# Nanobody substitutions against a DUF2268 domain-containing protein

An arginine on a helix of the target, a DUF2268 domain-containing protein from Bacillaceae, lay among aromatic, acidic and methionine side chains of the starting nanobody. All structures and binding outcomes here were predicted by computation, and none came from an assay.

Target sequence: MTVVQTDQWLLQTNSNPLQICQKLKTSFSGFSTEDIYNLLTSYGMFRKPMKDCLEYVTSWRKQNLWNMIRKQFSKLRQKWNGPDIPIYIFPSDPLNKQLRIYHNGKSGLAFRNQIFLFISPKTTKQEIIALFTHEYNHVCRLTQYRKEESEYTLLDTIILEGLAENGVREQLGNAYLANWTNKYHAHQLKRFWKRMILPAISIPIHHRKHDVLLYGSYLYPKMLGYAVGYDVVYQYLTINNLTVKDIIPLSSETIAQLNDH

Starting binder: QLQLVETGGGLVKPGGSLRLSCVVSGFTAFLGWDAWVRQAPGKELEWVSDIYTRGQYIYYADSVKGRFTISTDNAKNTLYLQMSSLKPEDTAVYYCARMVTELYEIHFYWGQGTQVTVSS

Computed backbone of the complex, before any changes:
Amino acid sequence: MTVVQTDQWLLQTNSNPLQICQKLKTSFSGFSTEDIYNLLTSYGMFRKPMKDCLEYVTSWRKQNLWNMIRKQFSKLRQKWNGPDIPIYIFPSDPLNKQLRIYHNGKSGLAFRNQIFLFISPKTTKQEIIALFTHEYNHVCRLTQYRKEESEYTLLDTIILEGLAENGVREQLGNAYLANWTNKYHAHQLKRFWKRMILPAISIPIHHRKHDVLLYGSYLYPKMLGYAVGYDVVYQYLTINNLTVKDIIPLSSETIAQLNDH
Amino acid sequence: QLQLVETGGGLVKPGGSLRLSCVVSGFTAFLGWDAWVRQAPGKELEWVSDIYTRGQYIYYADSVKGRFTISTDNAKNTLYLQMSSLKPEDTAVYYCARMVTELYEIHFYWGQGTQVTVSS
């Protein structure tokens, strides 16, 4: 399976997001159409039919967007020994200020078995390739690290995010990195690890504090878990002179060097 | 726009029971955490119990394990806290809270609270 021709879906449905979610029901066992809609829109999918849908589709076809992603998919699949999975590309929510201001209209969502990319007309080709590279690394980690996602801890999540963004660095270079990778100085990241993340590494993925520490709400630094995770993985790769491919199947505890303190 | 309204508080003797309810209105079907949080006089907030909105995962503070039960009725958008074997230490204002993650942001929504007093 390959990059799904979602440009056809947008035209067929007149960009109706609920009808698009109906087409996705077979991919989401146990979810209603409304559940799928709420999930995807919470990750940045467009919420209402778009007046300028034809302009979006025409522009993306002119840029050869689906083939561009297919080429990157082929490259990364070989490089990271990853699975063939469906990739869906949809418009992002133009009314979401956080997405527009801080993420240039792009976001993504990866499962073990599928990827969603949400992009805007202003999202550049290079940003789209970086987004896909990040999300495909998630798929590779989720399939090669032999731990059930329901058993993931905060440590597992920050390593998952750290691996993906180090994968972006290796494949595309520093210019493509997400904002959280250069938000803090090295000495701050070491203090955040020691004082905030390390004491909480074993909290389960479904624990209330998990997302608080990951995204940095209230008393915690913004994007705390993402920033620390990037640095932890970067340090392990550098110290051991390894690549992201070499460590995708390794335990999170190994990558975080918890055995060698 | 989102509103959480707690009911069911009151005065009860040690060893007694109460059931708190929280009706949520304003939007539906978000995945996230619903919680009961309490604040005893002069103390910091304590997260008493959390439940994933689809009921899959439940957490309790050590101080209430075995005595309190959290549950939801998703059809009615209602969160419950069944409290039994109440102790004077459980005296607090109890708040209903919902935590939602969207696009790398955490949003917390709080009710106004309901007083629970455990006294002989």
């Amino acid at each position: 399976m390959t990059v799904v021709q979602t440009d056809q879906w947008l035209l067929q449905t007149n960009s109706n997001p609920l009808q698009i979610c109906q087409k996705l029901k077979t991919s989401f066992s146990g979810f209603s159409t409304e559940d799928i809609y709420n999930l995807l829109t919470s990750y940045g999918m467009f919420r209402k039919p778009m007046k300028d849908c034809l302009e979006y589709v025409t522009s993306w076809r002119k840029q050869n967007l689906w083939n561009m992603i297919r080429k990157q998919f082929s490259k990364l699949r070989q490089k990271w020994n990853g699975p063939d999975i469906p990739i869906y590309i949809f418009p992002s929510d133009p009314l979401n200020k956080q997405l527009r201001i801080y993420h240039n209209g792009k976001s993504g969502l990866a499962f073990r078995n599928q990827i969603f990319l949400f992009i805007s007309p202003k999202t550049t080709k290079q940003e789209i390739i970086a987004l896909f590279t990040h999300e495909y690394n998630h798929v590779c980690r989720l399939t090669q690290y032999r731990k059930e996602e329901s058993e993931y801890t905060l440590l597992d999540t920050i390593i998952l995010e750290g691996l993906a963004e180090n994968g972006v660095r290796e494949q595309l270079g520093n210019a493509y990195l997400a904002n959280w990778t250069n938000k803090y100085h090295a000495h701050q990241l070491k203090r955040f690890w020691k004082r905030m993340i390390l004491p909480a590494i074993s909290i389960p993925i479904h624990h209330r504090k998990h997302d608080v520490l990951l995204y940095g709400s209230y008393l915690y630094p913004k994007m705390l878990g993402y920033a620390v995770g990037y640095d932890v993985v970067y340090q392990y790769l550098t110290i051991n002179n390894l690549t992201v491919k070499d460590i995708i199947p390794l335990s999170s505890e190994t990558i975080a060097q918890l055995n060698d303190h | 726009q989102l509103q959480l309204v707690e009911t069911g508080g009151g005065l009860v003797k040690p060893g007694g029971s109460l059931r708190l309810s929280c009706v949520v209105s304003g939007f539906t079907a978000f995945l996230g955490w619903d919680a009961w949080v309490r604040q005893a006089p002069g103390k910091e907030l304590e997260w008493v119990s959390d439940i994933y909105t689809r009921g899959q995962y439940i957490y309790y503070a050590d101080s209430v394990k075995g005595r309190f039960t959290i549950s939801t009725d998703n059809a009615k958008n209602t969160l419950y806290l069944q409290m039994s074997s109440l102790k004077p230490e459980d005296t607090a204002v109890y708040y209903c809270a919902r935590m939602v993650t969207e696009l790398y942001e955490i949003h917390f929504y709080w009710g106004q609270g309901t007083q629970v007093t455990v006294s002989s």

Numbering is sequential along each chain and follows no antibody convention. Each step modified the reference, the best design so far, and only improvements were carried forward.

## Step 1: E105V/I106T/F108M

In the binder's CDR3, Glu105 hydrogen-bonded to target Gln98, Ile106 contacted target Asp211 and Tyr215, and Phe108 met target Tyr218. The variant's predicted interaction lost much strength against the reference. It could not be placed reliably, leaving the cause unresolved.

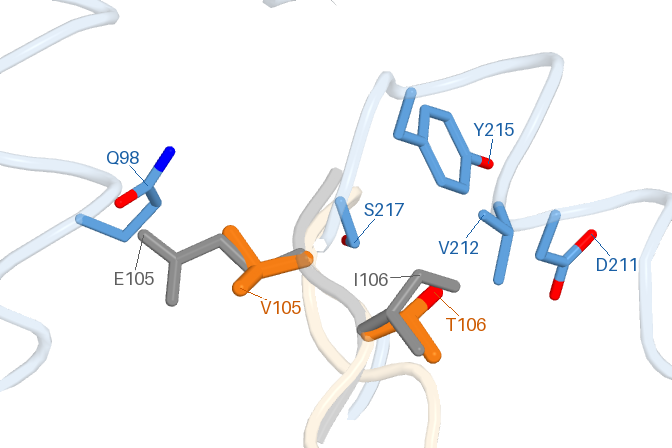
I106T/E105V near target Gln98, Asp211 and Tyr215, with old side chains gray, new ones orange and target residues blue. Here and below, any dashes link polar atoms that lie close in one sampled model; the text follows the consensus of the predictions, so the two can differ.

## Step 2: D50W/Y57N

In CDR2, Asp50 formed a salt bridge with target Arg208, and Tyr57 touched target His206. The reference was predicted to remain the better binder. Trp50 lay against target His207 and Arg208, and both new residues hydrogen-bonded to His206, perhaps too little compensation for the lost charge pair.

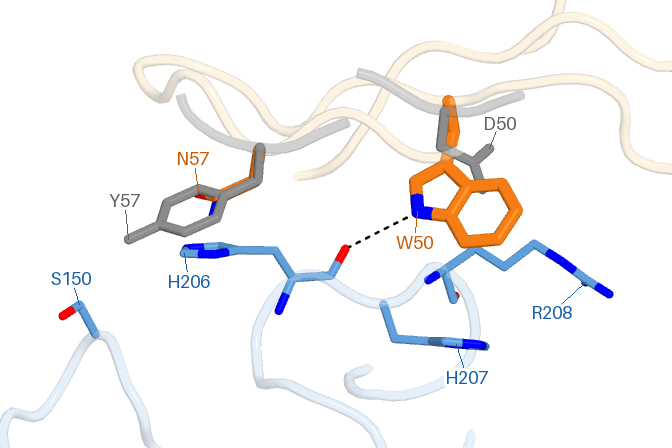
D50W/Y57N beside target His206, His207 and Arg208.

## Step 3: I106K/F108H

Binder Ile106 and Phe108 covered target Asp211, Tyr215 and Tyr218. The variant lost much of its predicted affinity. No dependable binding geometry emerged, though lysine may have been ill suited to a partly aromatic surface.

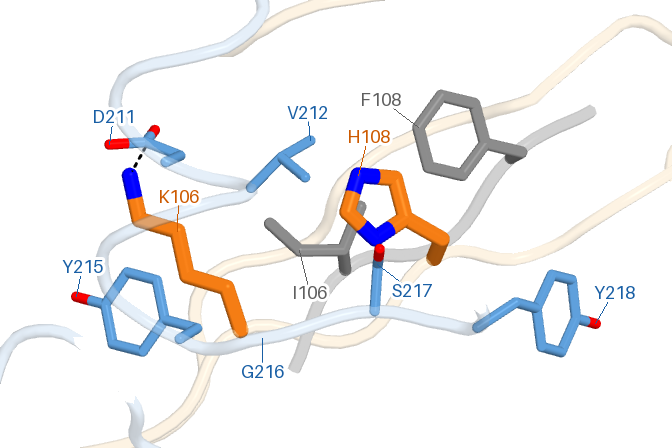
I106K/F108H near target Asp211, Tyr215 and Tyr218.

## Step 4: Y57I/L103M/I106R

Binder Tyr57 touched target His206, Leu103 met target Tyr43, Gly44 and Leu99, and Ile106 met target Asp211 and Tyr215. The modelled interaction weakened greatly against the reference. Placement was again uncertain; replacement of Ile106, shared with steps 1 and 3, was a plausible cause.

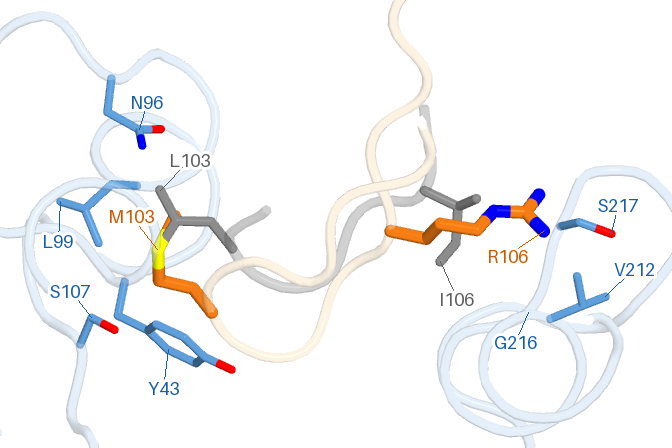
L103M/I106R near target Tyr43, Leu99 and Val212.

## Step 5: F30W/F108Y

Phe30 in CDR1 had no stable partner, while Phe108 contacted target Tyr218. The variant was predicted to outperform the reference and replaced it. Trp30 reached target Phe31, Asp35, Asn38 and Leu39, whereas Tyr108 only grazed target Val212. Binder Trp33 also gained a hydrogen bond to the target's His206 backbone. The larger indole may have buried more surface, but neither substitution was tested alone.

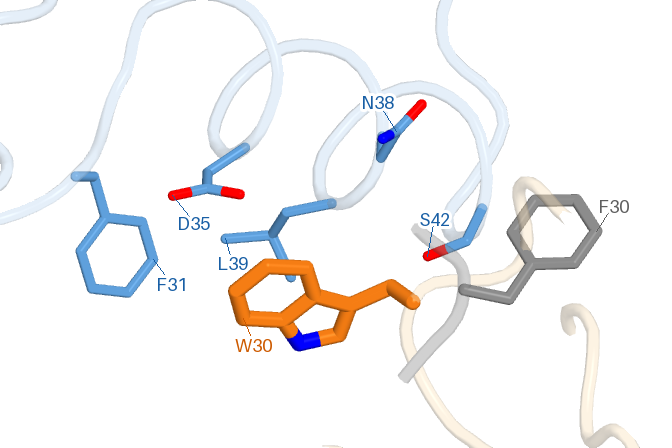
F30W beside target Phe31, Asp35, Asn38 and Leu39.

## Step 6: W30F/Y52H

Binder Trp30 occupied that new patch, and Tyr52 in CDR2 touched target His206. Predicted affinity fell far below that of the reference. Neither replacement held a contact, and binder Trp33 lost its hydrogen bond. Phenylalanine was probably too small to span the patch.

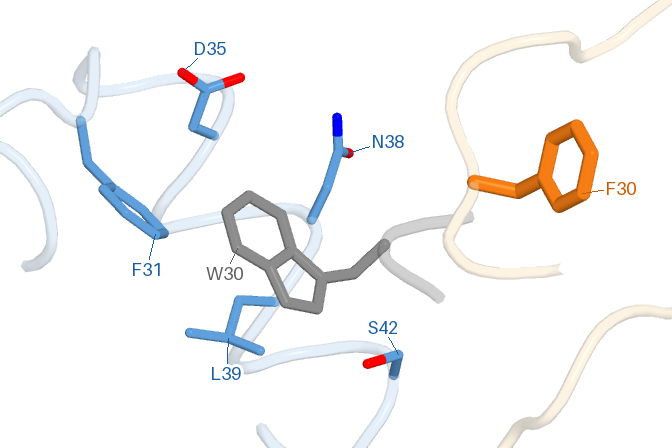
W30F beside target Phe31, Asp35, Asn38 and Leu39.

## Step 7: G32A/L103V/Y104K

Binder Gly32 lacked a lasting contact, Leu103 met target Tyr43 and Leu99, and Tyr104 met target His103, Tyr215, Met223 and Tyr226. The computed interaction gained strength, and the variant became the reference. Val103 kept both partners and added a hydrogen bond between its backbone and that of target Ser42. Lys104 retained the two tyrosines, and Ala32 remained unengaged. Branched valine may have steadied the loop, although the contributions were not separated.

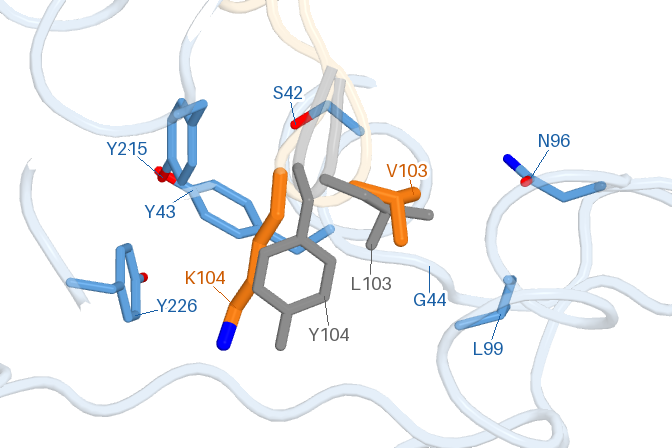
L103V/Y104K among target Ser42, Tyr43, Leu99, Tyr215 and Tyr226.

## Step 8: Y52H/G55S

In CDR2, Tyr52 rested on target His206, while Gly55 had no consistent partner. The reference was outperformed in the prediction, and both substitutions were carried forward. His52 and Ser55 each contacted His206, possibly enclosing its ring more fully.

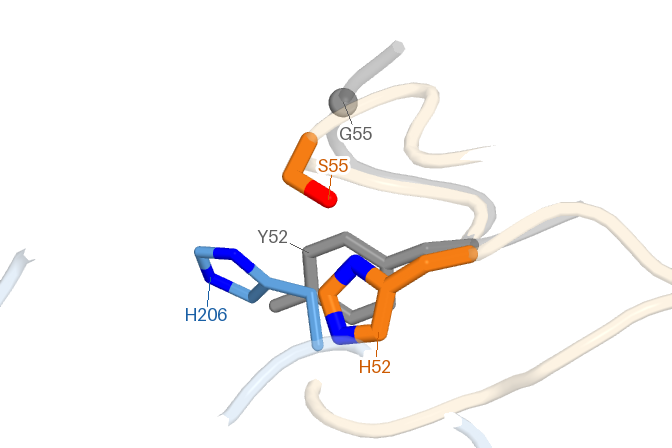
Y52H/G55S beside target His206.

## Step 9: W33Y/T101V/H107T

Binder Trp33 spanned target His206, His207, Arg208 and Asp211, Thr101 hydrogen-bonded to Asp211, and His107 was unengaged. The variant roughly kept its predicted affinity, so the reference stood. Val101 preserved the packing but not the hydrogen bond. Tyr33 exchanged a bond to His206 for one to Asp211, perhaps compensating.

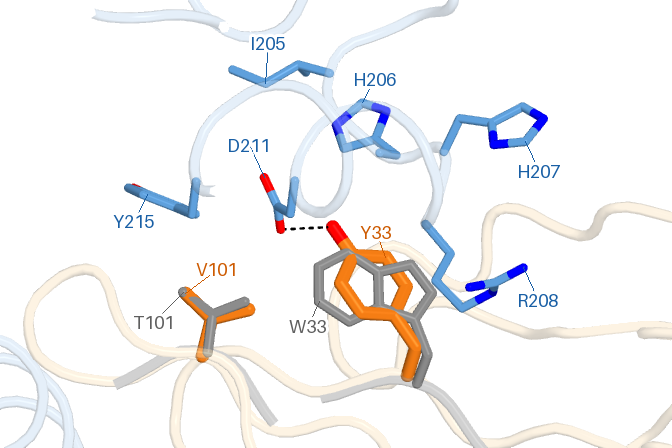
W33Y/T101V near target His206, Arg208, Asp211 and Tyr215.

## Step 10: W33Q/V103Q/K104L

Binder Trp33 covered the target's His206 loop, Val103 met target Ser42, Tyr43 and Leu99, and Lys104 met target Tyr215 and Tyr226. The predicted interaction was far weaker than the reference's. Both glutamines added hydrogen bonds, but Gln33 packed only against target Arg208, and Leu104 traded Tyr226 for target His103. Lost nonpolar contact may have outweighed the polar gains.

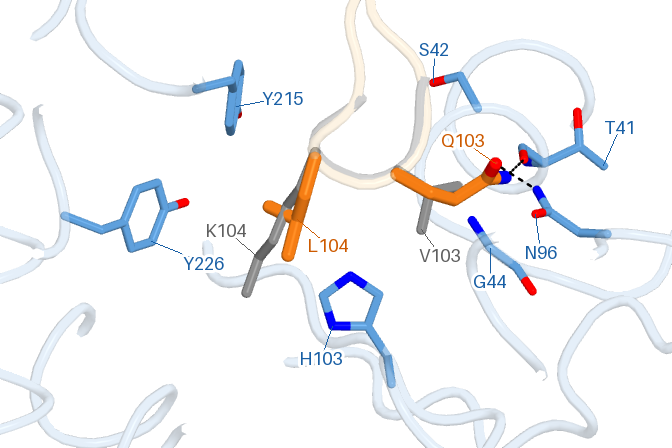
V103Q/K104L near target Thr41, Asn96, His103 and Tyr215.

## Step 11: W33M/S55Y/I106V

Binder Trp33 and Ser55 shared target His206, and Ile106 touched target Asp211 and Tyr215. The reference was predicted to be much the better binder. Tyr55 added target Ile205, but Met33 retained only target Arg208, and Val106 left Tyr215. The salt bridge from binder Asp50 also vanished, suggesting a disturbed fit around the arginine.

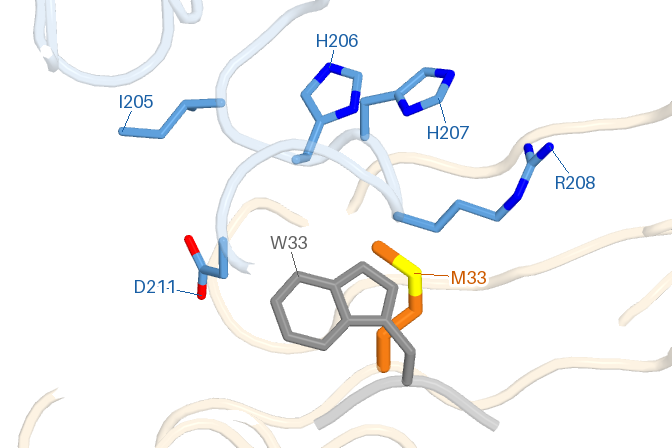
W33M beside target His206, His207, Arg208 and Asp211.

## Step 12: H52S/M99D

Binder His52 touched target His206, and Met99 in CDR3 lay against target Arg208 and Val212. The variant lost a large part of its computed affinity. Ser52 disengaged, while Asp99 formed a salt bridge with Arg208 but left Val212. A second acid beside the arginine probably could not replace the lost packing.

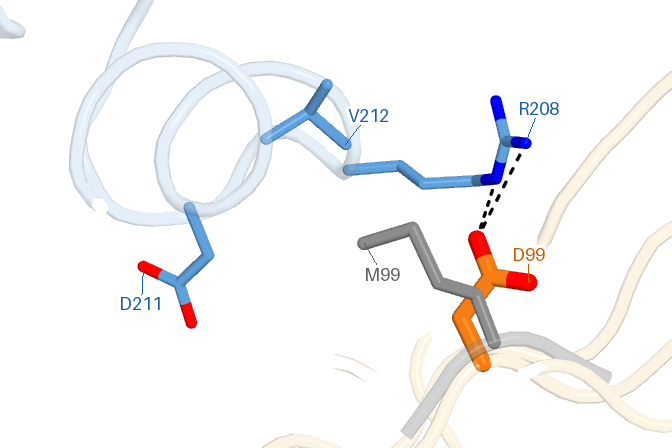
M99D near target Arg208, Asp211 and Val212.

## Step 13: D50W/M99D/E102Q

Binder Asp50 and Met99 flanked target Arg208, and Glu102 paired with target Arg47. The modelled interaction lost much strength against the reference. Trp50 contacted Arg208 and Asp99 took over its salt bridge, while Gln102 kept only target Ser42. Losing both the methionine packing and the Arg47 pairing was likely costly.

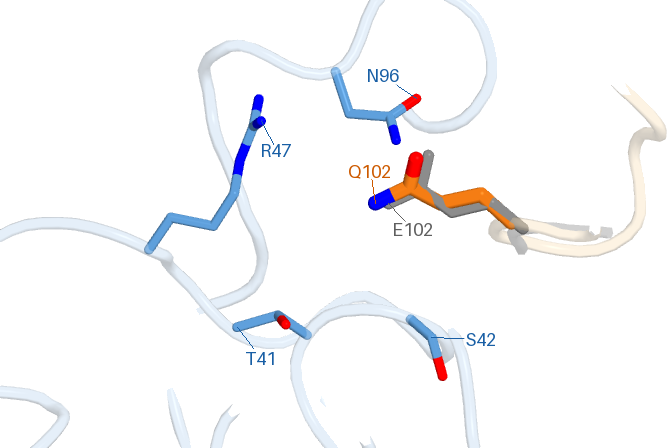
E102Q near target Ser42 and Arg47.

## Step 14: W33Y/H52Y/K104G

Binder Trp33 and His52 contacted target His206, and Lys104 lay along target Tyr215 and Tyr226. The reference was expected to bind better than this variant. Both new tyrosines held His206, but binder Ser55 lost it, and Gly104 merely brushed Tyr215. Removing lysine's long side chain may have left the target's rings uncovered.

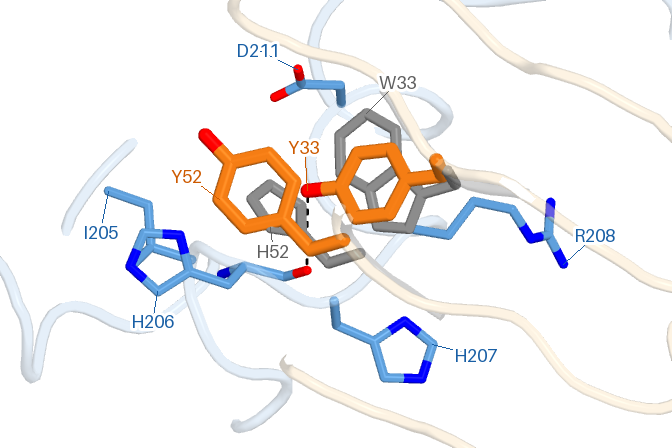
W33Y/H52Y beside target His206, His207 and Arg208.

## Step 15: W30I/V103L/Y108V

Binder Trp30 covered the target's Phe31 patch, while Val103 and Tyr108 hydrogen-bonded to target Ser42 and Ser217, respectively. The variant lost predicted affinity. Ile30 reached only target Asn38 and Leu39, Leu103 swapped its Ser42 bond for one to target Gln98, and Val108 disengaged. The smaller side chains at 30 and 108 probably lacked reach.

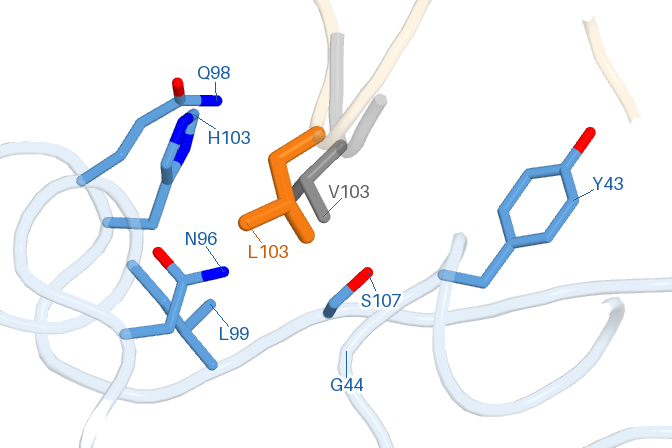
V103L near target Tyr43, Gln98 and Leu99.

## Final design: F30W/G32A/Y52H/G55S/L103V/Y104K/F108Y

The best design combined steps 5, 7 and 8. It was predicted to bind far better than the starting nanobody, through a confidently modelled interface.

Final binder: QLQLVETGGGLVKPGGSLRLSCVVSGFTAWLAWDAWVRQAPGKELEWVSDIHTRSQYIYYADSVKGRFTISTDNAKNTLYLQMSSLKPEDTAVYYCARMVTEVKEIHYYWGQGTQVTVSS

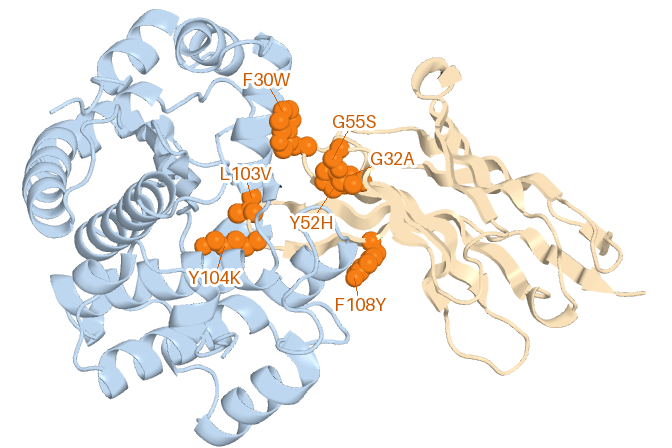
The final complex, with the target pale blue, the binder pale orange and side chains differing from the start as orange spheres.

Because substitutions always came in groups, preferences at single positions remained inferences. The predictions favored surrounding target Arg208 with an aromatic residue at binder position 33, framework Trp47, acidic Asp50 and nonpolar Met99, while binder His52, Ser55 and Tyr57 enclosed target His206. They also favored a broad tryptophan at 30 for the target's Phe31 patch. In CDR3, they favored compact Val103 beside target Ser42, acidic Glu102 opposite target Arg47, and the hydrocarbon portions of Lys104 and Ile106 against target Tyr215.

The predictions disfavored variants with nonaromatic residues at 33, smaller residues at 30, tryptophan at 50, aspartate at 99 or any tested replacement of Ile106. New polar bonds generally did not make up for lost packing.